The target was a BolA family transcriptional regulator from Hyphomicrobiales.

Target sequence: MSLQSRIETKLTAAFSPERLVVVNESHLHAGHHPDIDGTGETHMRVRIVSSAFIGMSRIARHRAINEILKSEIDAGLHALAIEPAVPGETTRW

Starting nanobody (VHH), numbered sequentially along the chain: QLQLVESGGGLVQAGGSMRLSCAASRNADFISMGWHRQAPGKQRELVAKIVGENIIYADSVKGRFTISRDNTKNTVYLQMNSLKVEDTAVYYCAAFSRSDAELYWGQGTQVTVSS

Modelled complex:
């Protein structure tokens, strides 16, 4: 199972999001480090809308997602960008 | 080891009511708790789920089923009213633990609605 698929599965199970988009952005970072050639799963962006975030500060939403994805992050992510929103909140995506 | 224990299933006449309960064996800071069901020959489907402060129902059960949680947030209930033969299935409790970063399933309980 790809890292992207593991993230999608875990966030769906945890948050039942009304919208979830996980984007592999690794190709945008080729050459930033000797070990990054742009072809792996090293840079991921998570865009998620969920009612589970109602009543949570932005910091709390980020913390919850990072806690849930700890094993995935430890598996080799160089960066994880998180864009968490509640239903009805304005998003740039 | 965390276990989810369902109770309350059985046989009921169409039009009747039944209440399911699911209790976790320990506190695990559940982000979500809910119920799925699987009828013979069909895929497992979501019935109802509490996610944070919000509630999600499948369209087929809206207005007839009510999900709730106890004050400890370790037990989830499903009140099923106006039962139909089509509600016949094995009902599974599911809960996602923030503490464990894991989804847990119960063993399932049979609900049979007779006409």
């Amino acid at each position: 199972m790809s890292l992207q698929s593991r993230i999608e599965t875990k966030l769906t199970a945890a948050f039942s999001p009304e919208r979830l988009v996980v984007v592999n952005e690794s190709h945008l970072h080729a050459g930033h480090h000797p070990d990054i050639d742009g072809t792996g799963e090293t840079h991921m962006r998570v865009r998620i809308v969920s009612s589970a975030f109602i009543g949570m500060s932005r910091i709390a939403r980020h913390r919850a997602i990072n806690e849930i994805l700890k094993s995935e992050i430890d598996a080799g992510l160089h960066a994880l960008a998180i864009e968490p929103a509640v239903p009805g909140e304005t998003t740039r995506w | 080891q965390l276990q989810l224990v369902e109770s309350g299933g059985g046989l009921v006449q169409a039009g009747g009511s039944m209440r399911l309960s699911c209790a976790a064996s320990r506190n695990a800071d559940f982000i979500s708790m809910g119920w799925h069901r699987q009828a013979p020959g069909k895929q497992r489907e979501l019935v109802a789920k509490i996610v944070g402060e919000n509630i999600i129902y499948a369209d087929s059960v809206k207005g007839r089923f009510t999900i709730s949680r106890d004050n400890t947030k370790n037990t989830v209930y499903l009140q099923m009213n106006s039962l139909k033969v089509e509600d016949t299935a094995v009902y599974y409790c599911a809960a996602f633990s923030r503490s464990d970063a894991e989804l847990y399933w119960g063993q399932g309980t049979q609900v049979t609605v007779s006409s």

All structures and effects on binding described here were computed by a predictive model, and none was measured.

The first variant, Ala101Trp in the nanobody's CDR3, ranked better than the starting design and became the current lead. Alanine had touched only target Ile68, whereas tryptophan also lay against Lys10 and Glu67, probably because its broad ring could span these helical residues. In the binder's CDR2, Val51 gained contact with target Ala14, and Asn54 hydrogen-bonded to the backbone of target Ala52. Binder Ile31 and Phe96 lost touch with target Phe15 and Ile68, respectively.

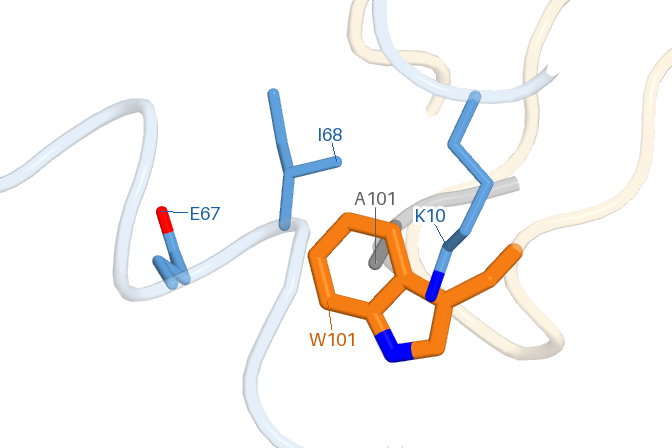
Ala101Trp is shown with the old side chain in gray, the new one in orange, and target Lys10, Glu67 and Ile68 in blue. Throughout, dashed lines are the polar contacts of just the one model drawn; the text counts only contacts that most of the models share.

Phe96Leu, also in CDR3, ranked far worse than the current lead. Phenylalanine had rested against target Lys10, Ala13 and Ala14, and with leucine the nanobody could not be placed reliably. Hydrophobicity alone was apparently no substitute for the flat ring.

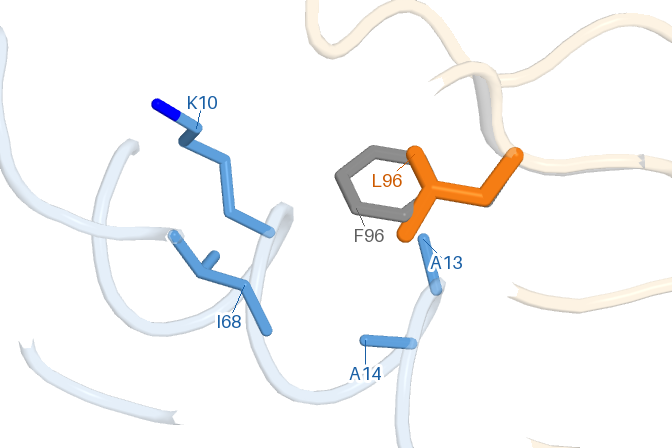
Phe96Leu is laid onto the earlier pose, beside target Lys10, Ala13, Ala14 and Ile68.

The CDR3 substitution Leu103Glu ranked better and was carried forward. Both side chains lay against target Ala13, so the contacts did not explain the gain.

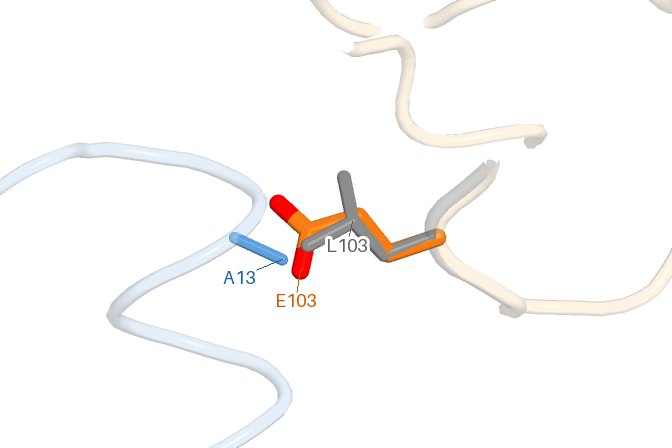
Leu103Glu is shown beside target Ala13.

With Phe96Tyr, the design ranked far worse. In the current lead the ring touched target Lys10, Ala13, Ala14 and once again Ile68, but the variant had no dependable predicted arrangement. The added hydroxyl may have been hard to accommodate against this largely nonpolar patch.

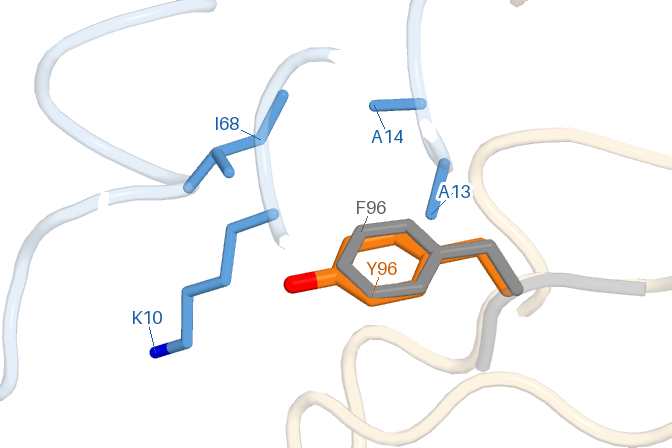
Phe96Tyr is shown with target Lys10, Ala13, Ala14 and Ile68.

Phe96Leu, now tested alongside Glu103, again ranked far worse. Removing the ring from the same patch left the placement uncertain, as it had in the earlier background.

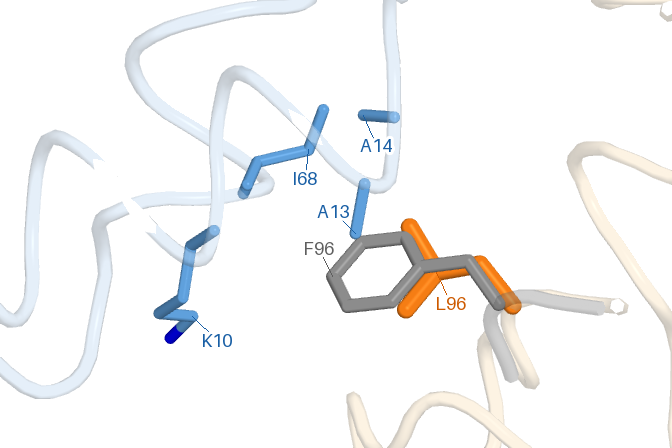
Phe96Leu appears among target Lys10, Ala13, Ala14 and Ile68.

In CDR2, Val51Ile ranked far worse. Valine had nestled against target Ala14, Phe15 and Ala52, while isoleucine gave no convincing complex. Since the two differ by a single methylene group, the site probably had little room to spare.

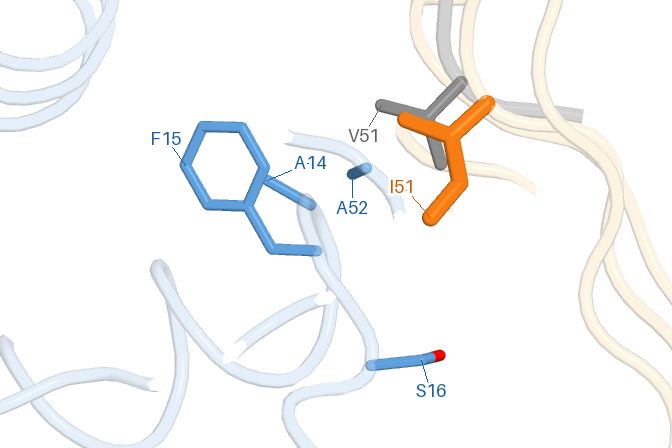
Val51Ile is shown with target Ala14, Phe15, Ser16 and Ala52.

The Trp101Ser variant ranked far worse. Where tryptophan had covered target Lys10, Glu67 and Ile68, the short, polar serine only grazed Lys10 and Ile68.

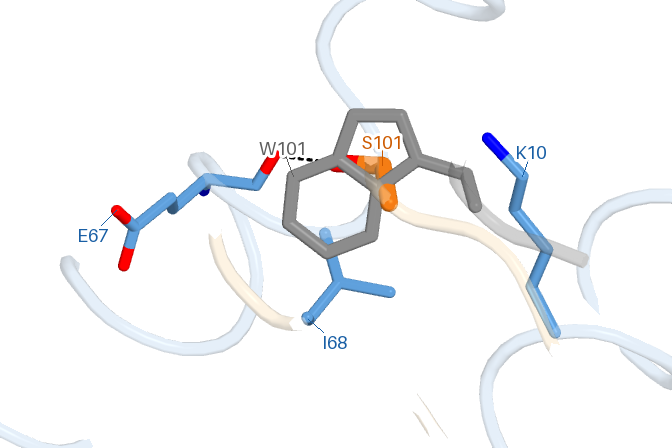
Trp101Ser is drawn beside target Lys10, Glu67 and Ile68.

Removing that side chain altogether, in Trp101Gly, also ranked far worse. Only a faint contact with target Lys10 remained. Alanine, serine and glycine together suggested that a small residue here left useful target surface uncovered.

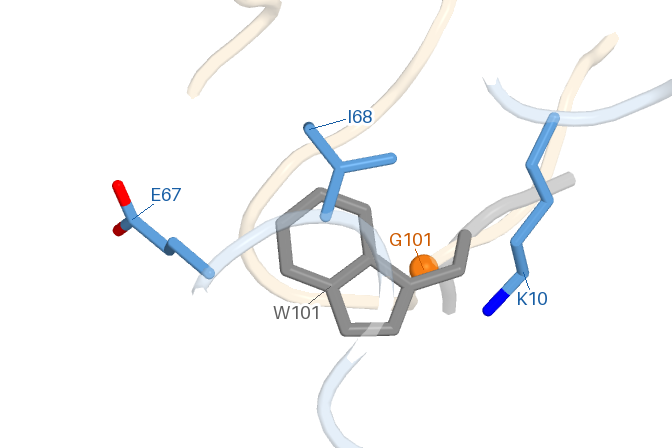
Trp101Gly is shown with target Lys10, Glu67 and Ile68.

A variant combining Ile31Phe in CDR1 with Gly52Leu in CDR2 ranked better and became the current lead. Isoleucine had by then touched only target Ile68, while phenylalanine reached Ala14 and Phe15 as well. Neither residue at binder position 52 made a consistent contact. Binder Ser32 gained a hydrogen bond to the backbone of target Ala14, and binder Arg98 lost a salt bridge to target Glu67. Fuller coverage of the hydrophobic patch was a plausible cause of the gain, but neither substitution was tested alone, so neither could be given the credit.

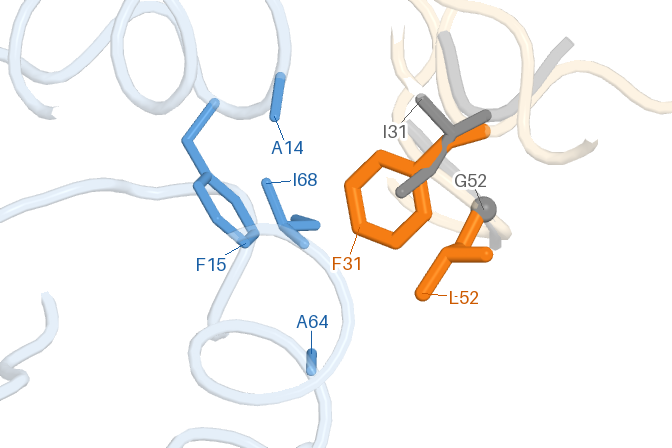
Ile31Phe and Gly52Leu are shown with target Ala14, Phe15, Ala64 and Ile68.

Ser32Phe, in CDR1, ranked far worse. Serine had hydrogen-bonded to the backbone of target Ala13 and Ala14, whereas phenylalanine, lacking a hydroxyl, merely leaned on them. The Arg98 salt bridge returned, but binder Phe31, Lys49 and Phe96 lost packing against target Ala14, Ser16 and Lys10, respectively. The bulky ring seemed to disturb its neighbours as well as remove the bonds.

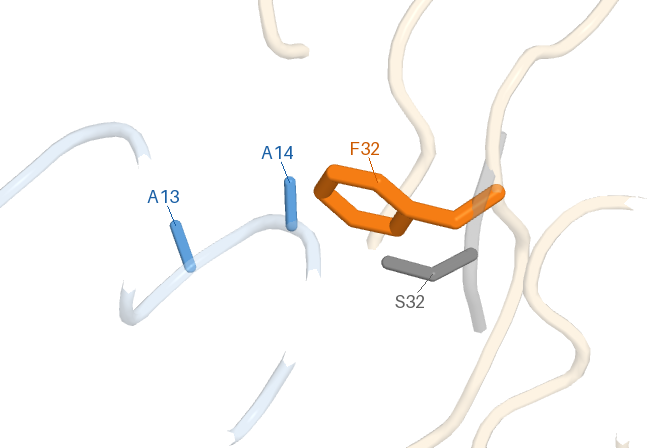
Ser32Phe appears beside target Ala13 and Ala14.

Phe96Tyr was tried again, now with Phe31 and Leu52 present, and ranked worse. This time the complex could be modelled: tyrosine retained target Lys10, Ala13 and Ala14 but lost Ile68. That was consistent with a polar ring tip fitting poorly there.

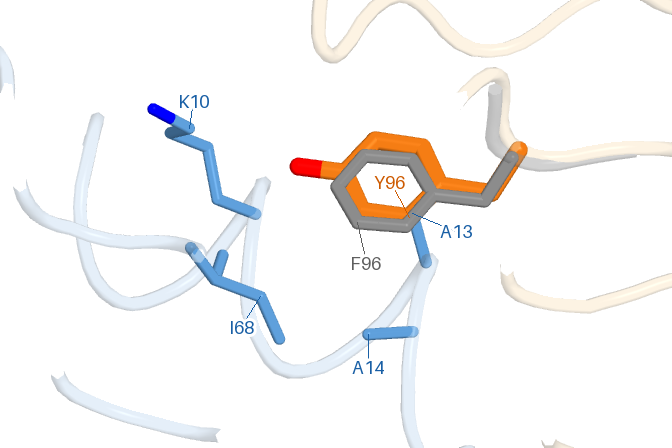
Phe96Tyr is drawn with target Lys10, Ala13, Ala14 and Ile68.

An acidic residue at the same position, Phe96Glu, ranked far worse. No reliable binding geometry emerged to replace the ring's contacts. Although target Lys10 offered an opposite charge, the surrounding alanines and isoleucine probably made a poor setting for a carboxylate.

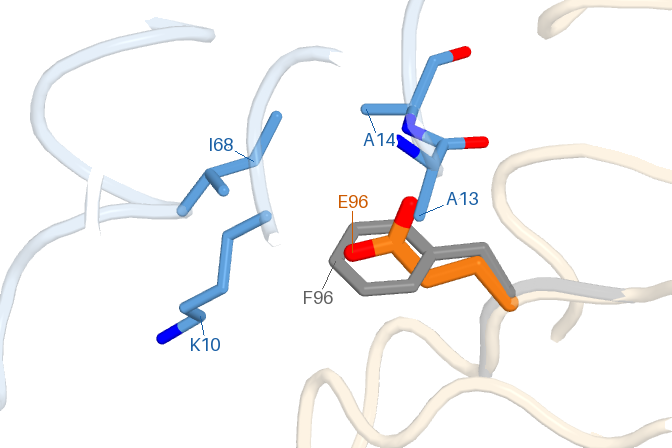
Phe96Glu is laid onto the earlier pose, near target Lys10, Ala13, Ala14 and Ile68.

The CDR2 substitution Ile56Ser ranked worse. Isoleucine had only brushed target Phe15, Ser16, Ser50, Ser51 and Ala52. Serine hydrogen-bonded to the backbone of target Ile54 and touched Gly55, and the nanobody shifted. Binder Phe31 traded target Ala14 for Ala64, and binder Val51 and Leu52 met target Met56 and Glu67, respectively, but binder Ser32 lost its backbone bonds. The new contacts apparently did not make up for those given up.

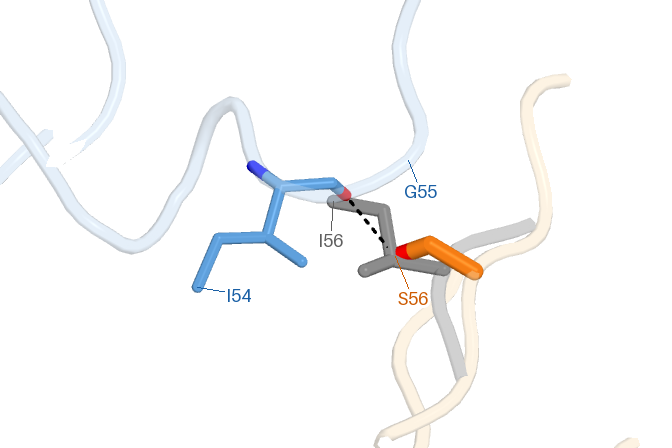
Ile56Ser is shown with target Ile54 and Gly55, with the old binder laid onto the new pose.

With Ser32Lys, the design ranked worse. Lysine kept a hydrogen bond to the backbone of target Ala14 but not Ala13, and the nanobody again moved. Binder Lys49 exchanged its bonds to target Ala13 and Ser16 for one to the backbone of Ala52, while binder Phe31 slid from target Ala14 to Ala64. The long side chain could donate a hydrogen bond, but probably not at the spacing serine had allowed.

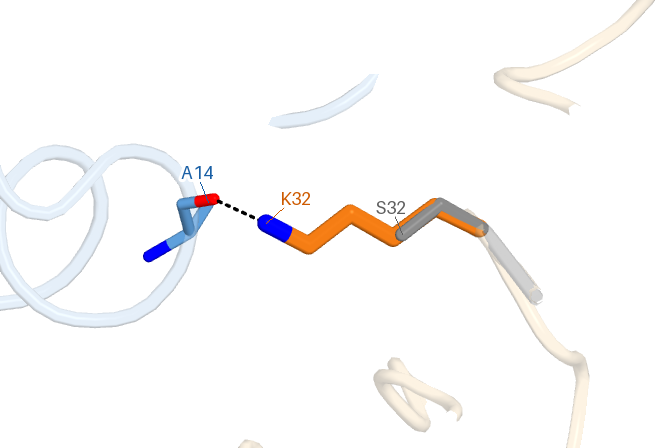
Ser32Lys is shown beside target Ala14, with the old binder laid onto the new pose.

Ile56Asn ranked far worse. The light contacts around target Phe15 and Ala52 gave way to a complex that could not be modelled with confidence. Both polar replacements had now fared poorly, suggesting that isoleucine helped seat the nanobody or shape CDR2, although its sparse contacts did not establish how.

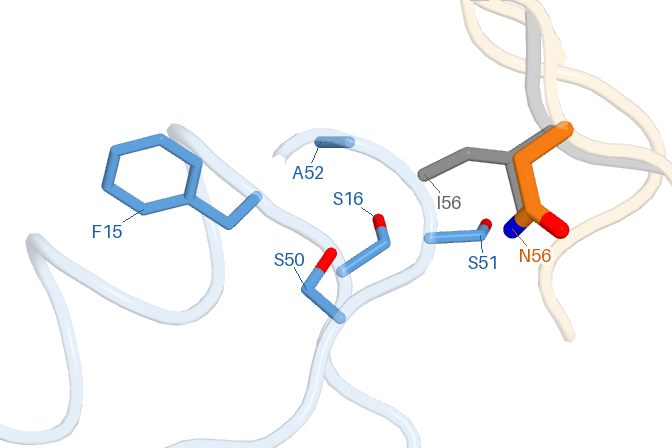
Ile56Asn is laid onto the earlier pose, with target Phe15, Ser16, Ser50, Ser51 and Ala52.

The Phe96Lys variant ranked far worse. Without the ring against target Lys10, Ala13, Ala14 and Ile68, the prediction found no trustworthy placement. A flexible, positive side chain presumably suited neither the nonpolar surface nor the nearby target lysine.

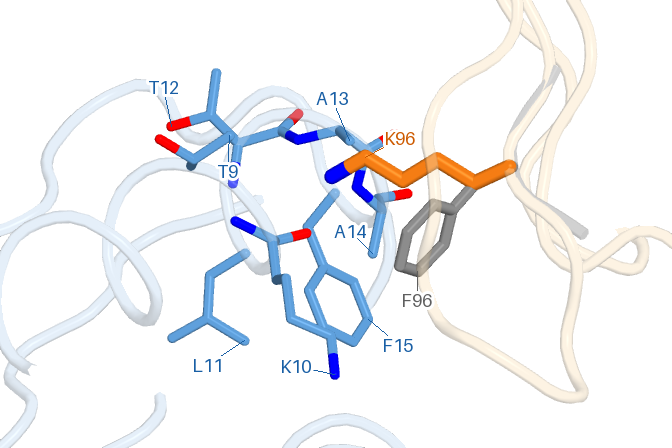
Phe96Lys is laid onto the earlier pose, alongside target Thr9 through Phe15.

Glu103Leu, which restored the starting residue, ranked better and was kept. Position 103 still touched target Ala13, while binder Leu52 gained contact with target Met56 and binder Arg98 regained its salt bridge to target Glu67. The opposite substitution had ranked better before Phe31 and Leu52 were present, so the preference may have depended on the surrounding sequence. The local contact explained neither result.

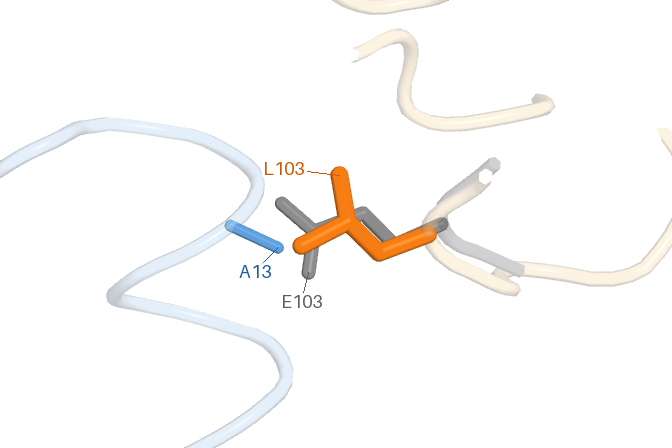
Glu103Leu is drawn beside target Ala13.

Phe31Leu and Trp101Arg, made together, ranked worse. Leucine preserved the contacts with target Ala14, Phe15 and Ile68. Arginine touched target Ile68 and Lys70, but gave up tryptophan's packing against Lys10 and Glu67 and brought a positive charge close to Lys10. Binder Asn54 and Ile56 gained contacts with target Ser51, and binder Ser32 lost its bond to target Ala13. Charge repulsion may have contributed, but the effects of the two substitutions could not be separated.

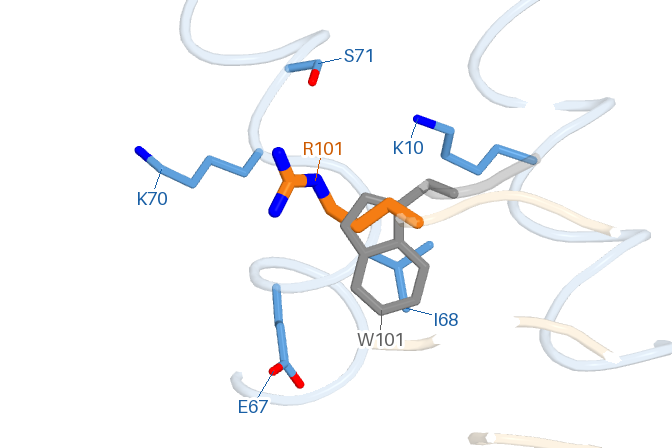
Trp101Arg is shown with target Lys10, Glu67, Ile68, Lys70 and Ser71.

The best design overall was the one produced by Glu103Leu. It differed from the start by Ile31Phe, Gly52Leu and Ala101Trp, ranked far better than the start, and had a confidently predicted interface.

Final sequence: QLQLVESGGGLVQAGGSMRLSCAASRNADFFSMGWHRQAPGKQRELVAKIVLENIIYADSVKGRFTISRDNTKNTVYLQMNSLKVEDTAVYYCAAFSRSDWELYWGQGTQVTVSS

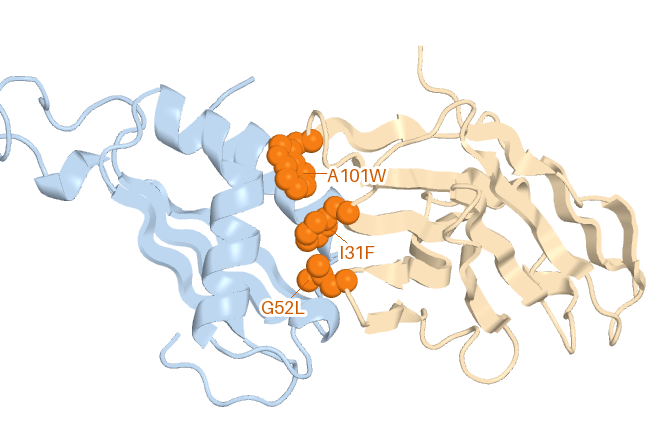
The whole final complex is shown with the target in pale blue, the binder in pale orange, and the side chains that differ from the start as orange spheres.

Against this target, the predictions favored aromatic side chains over the helical surface: binder Phe96 on target Lys10, Ala13, Ala14 and Ile68, and binder Trp101 across target Lys10, Glu67 and Ile68. Binder Phe31, on target Ala14, Phe15 and Ile68, was favored jointly with Leu52, which reached target Met56. The binder also did best with a small hydrogen-bonding serine at 32, a compact valine at 51 and a hydrophobic isoleucine at 56. Hydrogen bonds from binder Lys49 and Asn54 and the salt bridge from Arg98 completed the modelled interface, though these positions were never varied, and position 103 showed no consistent preference. The predictions argued against aliphatic, hydroxyl-bearing or charged replacements at binder position 96, small residues and possibly positive charge at 101, added bulk at 32 or 51, and polar residues at 56.